# Substitutions in a nanobody against a bacterial CheW-like domain-containing protein

Target, a bacterial CheW-like domain-containing protein: MMFLYVRVGNRDVALRLEDVEEVVKKKTLTPIPLSPPGFEGVMLLRGSPVPVYSLSSIMGEEKGEGKIVVVLKEKRGLLVDEVLGIKKGEPTPLSGSELASGTLGDTVVLDIEKIKRRIKW

Starting nanobody, numbered sequentially rather than by an antibody scheme: QVQLVESGGRLVQTGGSLRLSCAASGDTSGAFLMGWFRQAPGKEREFVAAILWGIDSTYYADSVAGRFTISRDNAKNTVALQMNSLKPEDTAIYYCAARGLGRDGRVYWYWGQGTQVTVSS

Predicted starting complex, target first:
Amino acid sequence: MMFLYVRVGNRDVALRLEDVEEVVKKKTLTPIPLSPPGFEGVMLLRGSPVPVYSLSSIMGEEKGEGKIVVVLKEKRGLLVDEVLGIKKGEPTPLSGSELASGTLGDTVVLDIEKIKRRIKW
Amino acid sequence: QVQLVESGGRLVQTGGSLRLSCAASGDTSGAFLMGWFRQAPGKEREFVAAILWGIDSTYYADSVAGRFTISRDNAKNTVALQMNSLKPEDTAIYYCAARGLGRDGRVYWYWGQGTQVTVSS
Repeated sequence: MMFLYVRVGNRDVALRLEDVEEVVKKKTLTPIPLSPPGFEGVMLLRGSPVPVYSLSSIMGEEKGEGKIVVVLKEKRGLLVDEVLGIKKGEPTPLSGSELASGTLGDTVVLDIEKIKRRIKW
Repeated sequence: QVQLVESGGRLVQTGGSLRLSCAASGDTSGAFLMGWFRQAPGKEREFVAAILWGIDSTYYADSVAGRFTISRDNAKNTVALQMNSLKPEDTAIYYCAARGLGRDGRVYWYWGQGTQVTVSS
């Protein structure tokens, strides 16, 4: 299984590559009034709106530069600081985590379905 | 829908260099990743190098970092792999790969036919 490794604050985390539709530089974000904490705004990607959420805010990490958007299925974006690499791996399952499904060595693998629930996607 | 054609594989001596090329044709508008994988006899296909189009960044497997360089020709939709300081363990079939949206809106891997690289002692 292939994974996208990203930096968020002072943490490295992995996303399943199968959940990723696109990786782009952050563009202008249009804020929405009364949006919850962690929502950064709406980015236009080839004319289509993409709601963007701060992965650092979701994880409770300190904000970094936040210059890259990982676009997931259903056209939602996660703001991350850096893409570190692409690696094959088989995660060790992790139960009881609010956001993660497993680990790859010292790196947690985020669960997109748990993230969806956390931010009321 | 995406067609990938590799070229450039041949026999080279240890310490030598070789440049592989991959031309992409068809509808490449949905692709966000292009790169190279390889398969040695008796081993599973392994990641070698990739470019993420949307952030114009390159990534390498640890086994080739510092020796191989992936690049693209923006005008021709062509990806190249410059392979330097070749070792016998680099002997493999090298496959060009792309990941992107298919006609049904799902994200797929697309593969070329492969090109043989053989590194002799």

All structures and binding effects here are computed, and only experiments could confirm them.

## Trial 1: G54D and Y59M

G54D with Y59M ranks far lower than the starting design, which remains the incumbent. In the binder's CDR2, Tyr59 lies against target Val83, Leu84 and Gly85 and hydrogen-bonds to the Val83 backbone, while Gly54 grazes target Val23, Val24 and Lys25. The variant has no reliable pose. Losing the ring and adding a charge in a tight spot are both plausible causes.

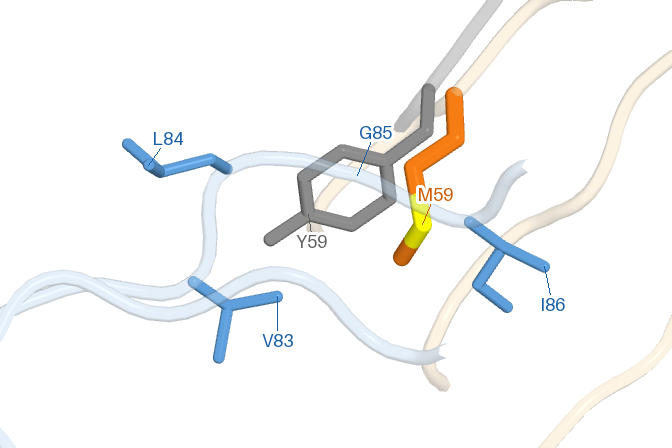
Y59M beside target Val83 to Ile86, with the old side chain gray, the new one orange and target residues blue. Only one of the repeated predictions is pictured each time, with dashes for its possible hydrogen bonds; the text follows the consensus of the predictions, so the two can differ.

## Trial 2: L33Y, L52A and I55P

These substitutions are predicted to impair binding severely. In the incumbent, CDR1 Leu33 touches target Ile86, Leu52 touches target Val23, and Ile55 covers target Val23 to Lys25, Ile68 and Val83. The variant cannot be placed confidently, perhaps because alanine and proline strip away hydrophobic packing, though the bulkier tyrosine may contribute.

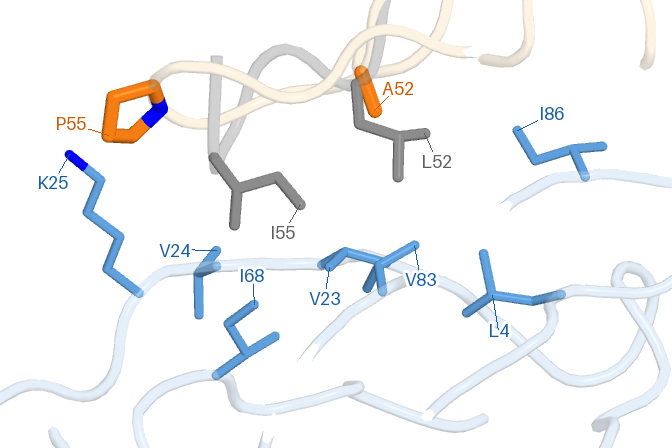
I55P and L52A laid onto the incumbent's pose, near target Val23 to Lys25, Ile68, Val83 and Ile86.

## Trial 3: A31I, F32S and G100A

This variant ranks higher and becomes the incumbent. CDR1 Phe32 rests on target Leu17, Val20, Glu21 and Glu22; serine keeps the Glu22 contact and hydrogen-bonds to the Glu21 backbone. CDR3 Arg99 gains hydrogen bonds to the target backbone at Val20 and Glu21, while Ile55 loses target Ile68.

A small polar residue may suit this acidic strand edge better than a ring. Binder positions 31 and 100 make no lasting contact before or after, but could still shape the loops.

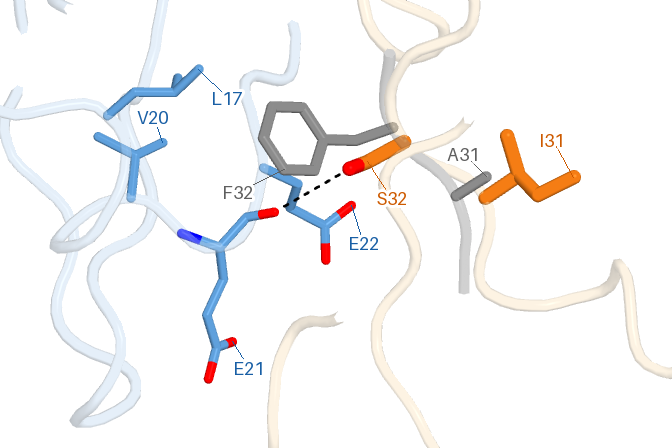
F32S and A31I with target Leu17, Val20, Glu21 and Glu22.

## Trial 4: L33I, Y59L and W109L

The predicted effect of this trio is strongly negative. Binder Leu59 touches target Val83, Gly85 and Ile86 but lacks tyrosine's hydrogen bond and Leu84 contact. In CDR3, Leu109 loses tryptophan's hold on target Leu17, and position 33 gives up a faint contact with target Ile86. Binder Leu52 also leaves Ile86, and Arg99 loses its bond to target Glu21. The leucines probably cover too little of the surface the rings occupied.

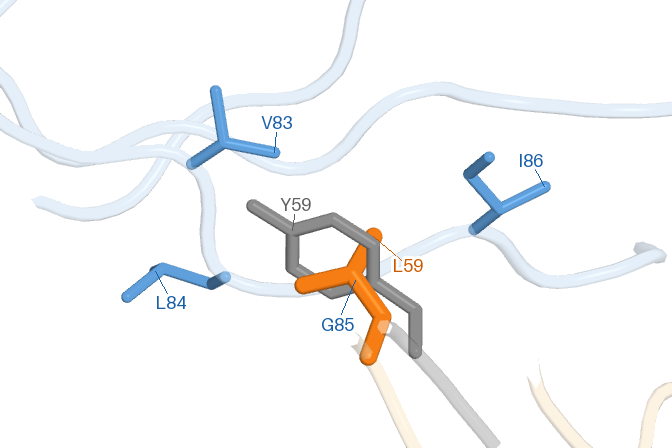
Y59L against target Val83, Leu84, Gly85 and Ile86.

## Trial 5: G54E, I55S and G105R

With these substitutions, the design is expected to be a much weaker binder, and no dependable pose emerges. Serine removes the hydrophobic bulk that Ile55 sets against target Val23 to Lys25 and Val83. Long, charged side chains also replace two glycines that only skim the target, including CDR3 Gly105 near target Glu21. Lost packing or crowding could be responsible.

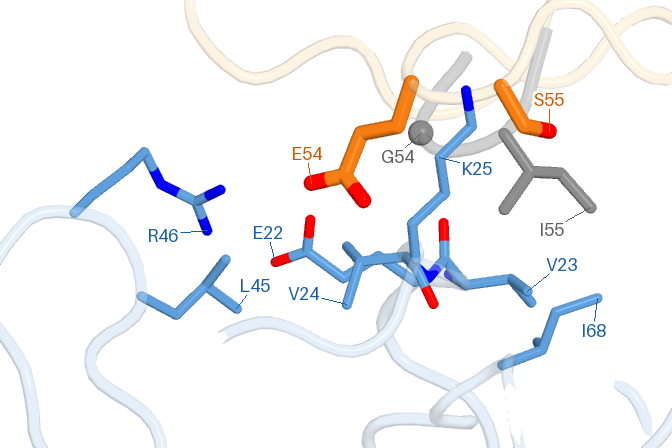
I55S and G54E overlaid on the incumbent's pose, near target Glu22 to Lys25, Leu45, Arg46 and Ile68.

## Trial 6: G54Y

G54Y alone gives a poorer predicted binder. The tyrosine packs against target Glu22 and Val24, where glycine hardly makes contact, and binder Ile55 regains target Ile68. These added contacts do not explain the decline. One possibility is that the loop needs glycine's backbone freedom.

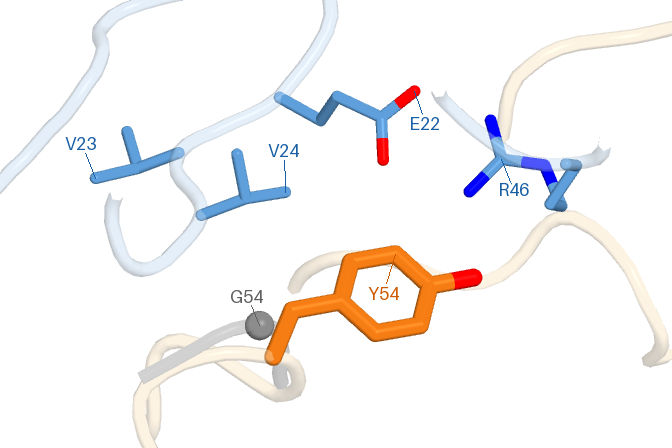
G54Y with target Glu22, Val23, Val24 and Arg46.

## Trial 7: I55M, L101S and V107K

This combination ranks lower. Binder Met55 keeps target Val23 to Lys25 but trades Val83 for Ile68. In CDR3, Ser101 drops leucine's marginal contacts, and Lys107 touches target Glu21 as valine does but brings positive charge near target Arg46.

Binder Leu52 loses target Ile86, Tyr59 loses its hydrogen bond, and Arg99 exchanges a bond to the target's Leu17 backbone for one to Glu18's. Repulsion and a shifted CDR2 may both count.

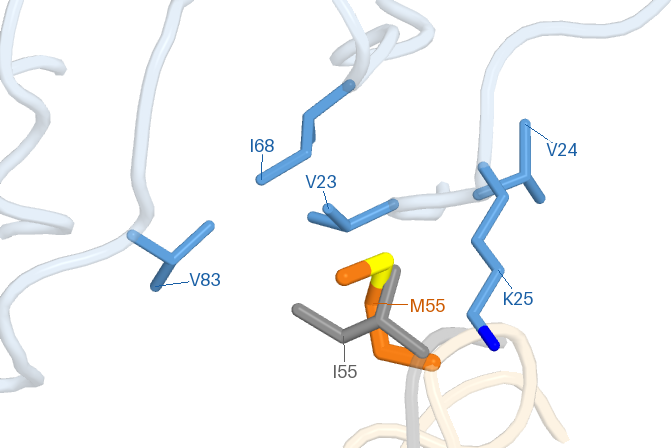
I55M among target Val23, Val24, Lys25, Ile68 and Val83.

## Trial 8: Y59A and L101M

The pair is predicted to impair binding greatly and leaves the pose uncertain. Alanine cannot span target Val83 to Gly85 as binder Tyr59 does. Since Leu101 only brushes target Glu21, Arg46 and Lys75, the missing ring is the likelier cause.

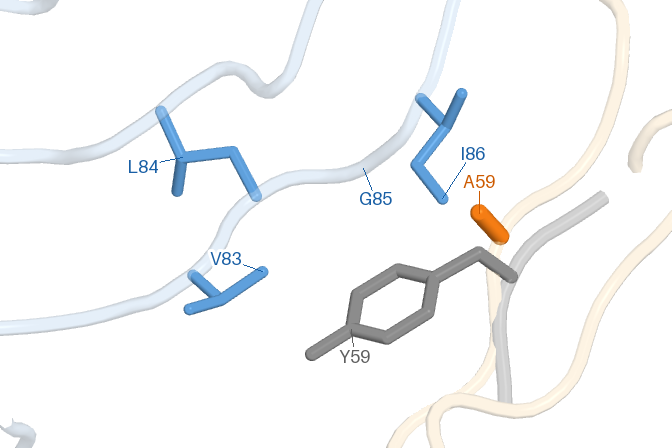
Y59A next to target Val83 to Ile86.

## Trial 9: L52M, G54S and G105L

These changes make a far poorer predicted binder, with no trustworthy placement. Leu52 bridges target Val23 and Ile86, and unbranched methionine may fit there less well. The other substitutions add side chains where glycines pass close to target Val23 to Lys25 and Glu21. Their effects cannot be separated.

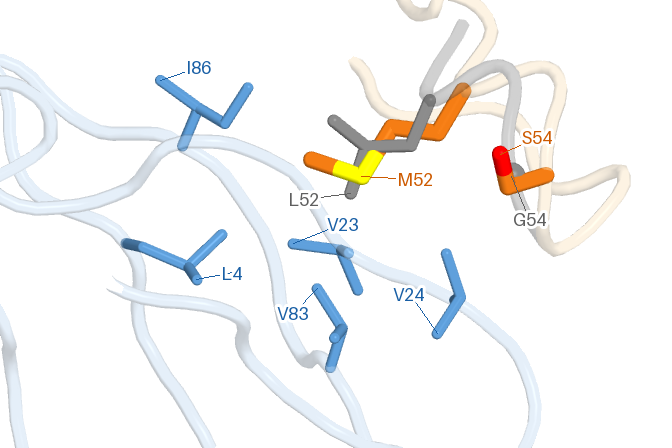
L52M and G54S near target Leu4, Val23, Val24, Val83 and Ile86.

## Trial 10: W53I and L101K

W53I with L101K is predicted to improve binding, and both enter the incumbent. Where leucine makes only glancing contact, Lys101 packs against target Glu21 and forms a salt bridge with it. Binder Arg99 loses its bond to the Glu21 backbone and now sits near the like charge of target Lys73. The salt bridge plausibly outweighs these costs, although CDR2 position 53, which has no stable contact in either form, may act indirectly.

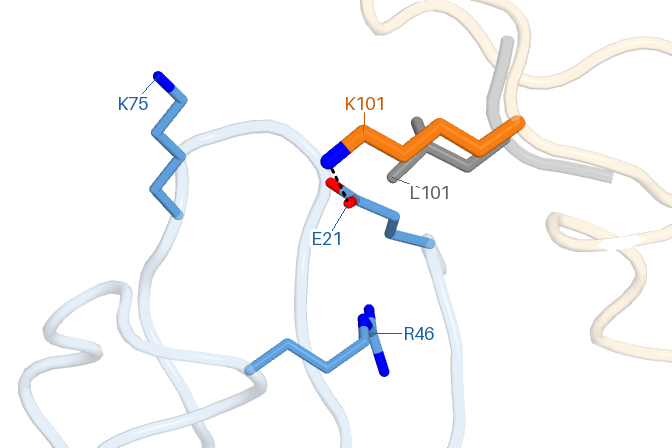
L101K with target Glu21, Arg46 and Lys75.

## Trial 11: G54I and Y59S

This variant is expected to be a weaker binder. Its Ile54 touches target Val24. Ser59 loses target Val83 and Leu84, instead contacting Gly85 and Ile86 and hydrogen-bonding to the Ile86 backbone.

Binder Leu33 and Val107 gain contacts, but the framework loosens: Phe37 leaves target Met2, Phe47 leaves target Ile86, and Glu44 loses its salt bridge to target Lys88. Those losses may outweigh the gains.

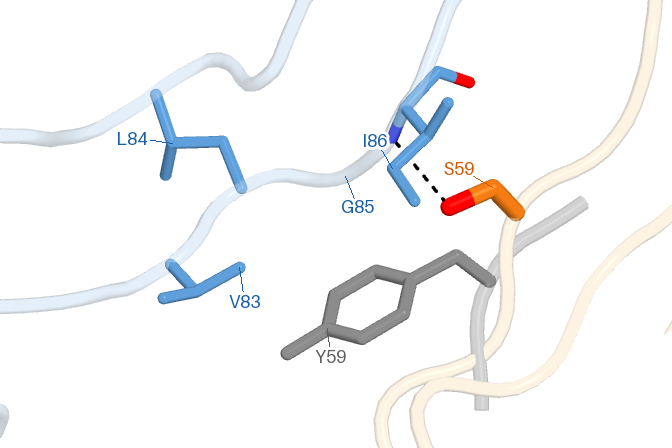
Y59S alongside target Val83 to Ile86.

## Trial 12: L52T and Y59A

The predicted effect is large and negative, and the variant finds no convincing pose. Both CDR2 side chains shrink, which probably removes Leu52's packing on target Val23 and Ile86 together with Tyr59's on the adjoining Val83 to Gly85.

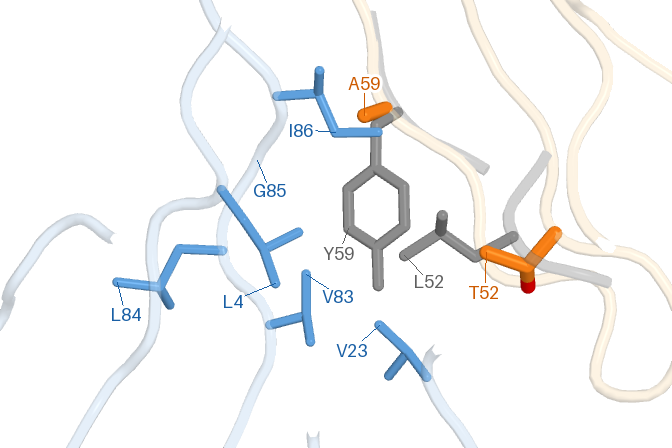
Y59A and L52T placed on the incumbent's pose, near target Leu4, Val23 and Val83 to Ile86.

## Trial 13: G30S

G30S ranks higher and is carried forward. Neither glycine nor serine at this CDR1 position makes steady contact with the target. Binder Lys101 stops packing on target Glu21 but keeps the salt bridge. The contacts do not account for the gain; serine might restrain the loop.

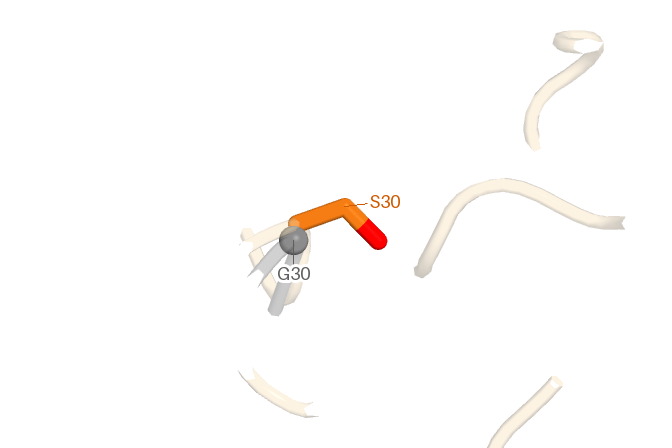
G30S, with no target residue close enough to draw.

## Trial 14: Y59E, R99G and G105S

This set ranks far lower and yields no credible pose. Binder Arg99 packs on target Leu17, hydrogen-bonds to the Leu17 and Val20 backbones and forms a salt bridge with Glu18. Glycine has no side chain to do this work, which likely outweighs any relief from repulsion by target Lys73. Glu59 also puts charge against the nonpolar target stretch Val83 to Gly85, while Ser105 replaces a glycine near target Glu21.

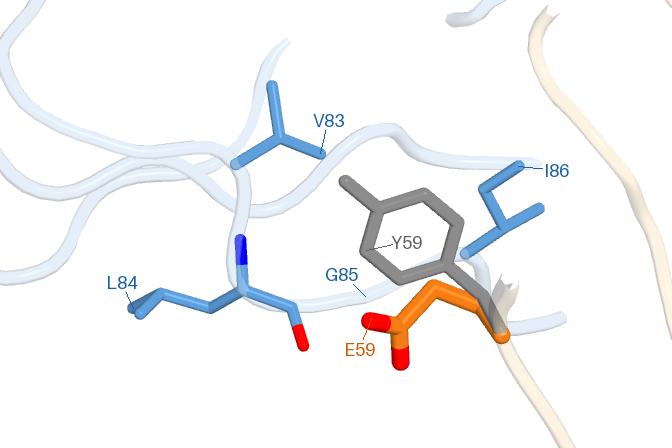
Y59E superposed on the incumbent's pose, beside target Val83 to Ile86.

## Trial 15: I55P, Y59V and G105S

A much weaker binder is expected from these substitutions, again without a reliable pose. Proline constrains the loop where Ile55 meets target Val23 to Lys25 and Val83, and valine lacks Tyr59's reach along target Val83 to Gly85. Disturbing both sites probably matters more than the serine near target Glu21.

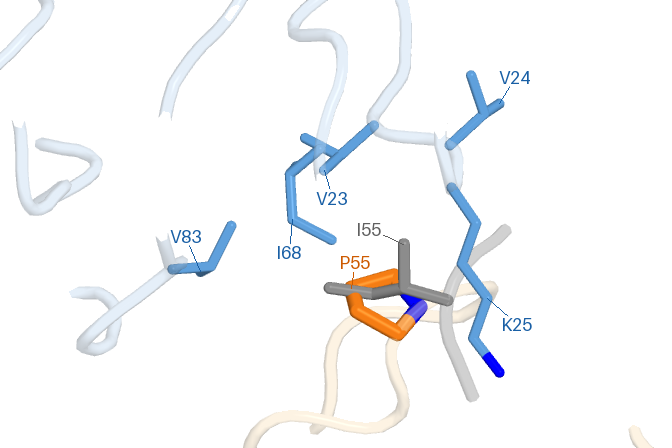
I55P near target Val23 to Lys25, Ile68 and Val83.

## The final design and what the target favors

The best design comes from trial 13 and carries G30S, A31I, F32S, W53I, G100A and L101K. It ranks far higher than the start, and its interface is predicted with confidence.

Final sequence: QVQLVESGGRLVQTGGSLRLSCAASGDTSSISLMGWFRQAPGKEREFVAAILIGIDSTYYADSVAGRFTISRDNAKNTVALQMNSLKPEDTAIYYCAARAKGRDGRVYWYWGQGTQVTVSS

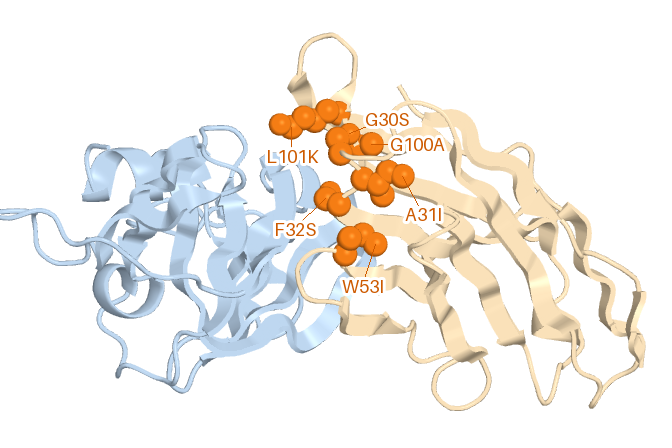
The whole final complex, with the target pale blue, the binder pale orange and side chains that differ from the start as orange spheres.

On the target strands around Val23 and Val83 to Ile86, the predictions favor branched hydrophobic residues at binder positions 52 and 55, tyrosine at 59 and glycine at 54. Every variant altering one of these ranks lower, although only position 54 is tested alone. Framework Phe37 and Phe47 cover target Met2, while Glu44 and the Arg45 backbone engage target Lys88.

Along target Leu17 to Glu22, the predictions favor polar partners: Ser32 and Arg99 for backbone hydrogen bonds, and Arg99 and Lys101 for salt bridges to Glu18 and Glu21. Binder Trp109 and Val107 add packing on Leu17 and Glu21, respectively.

The changes to avoid, by these predictions, are shrinking or charging the CDR2 anchors, putting proline at 55 and adding a side chain at 54. Positive charge needs an acidic partner and careful placement, because the target's Arg46, Lys73 and Lys75 lie close by.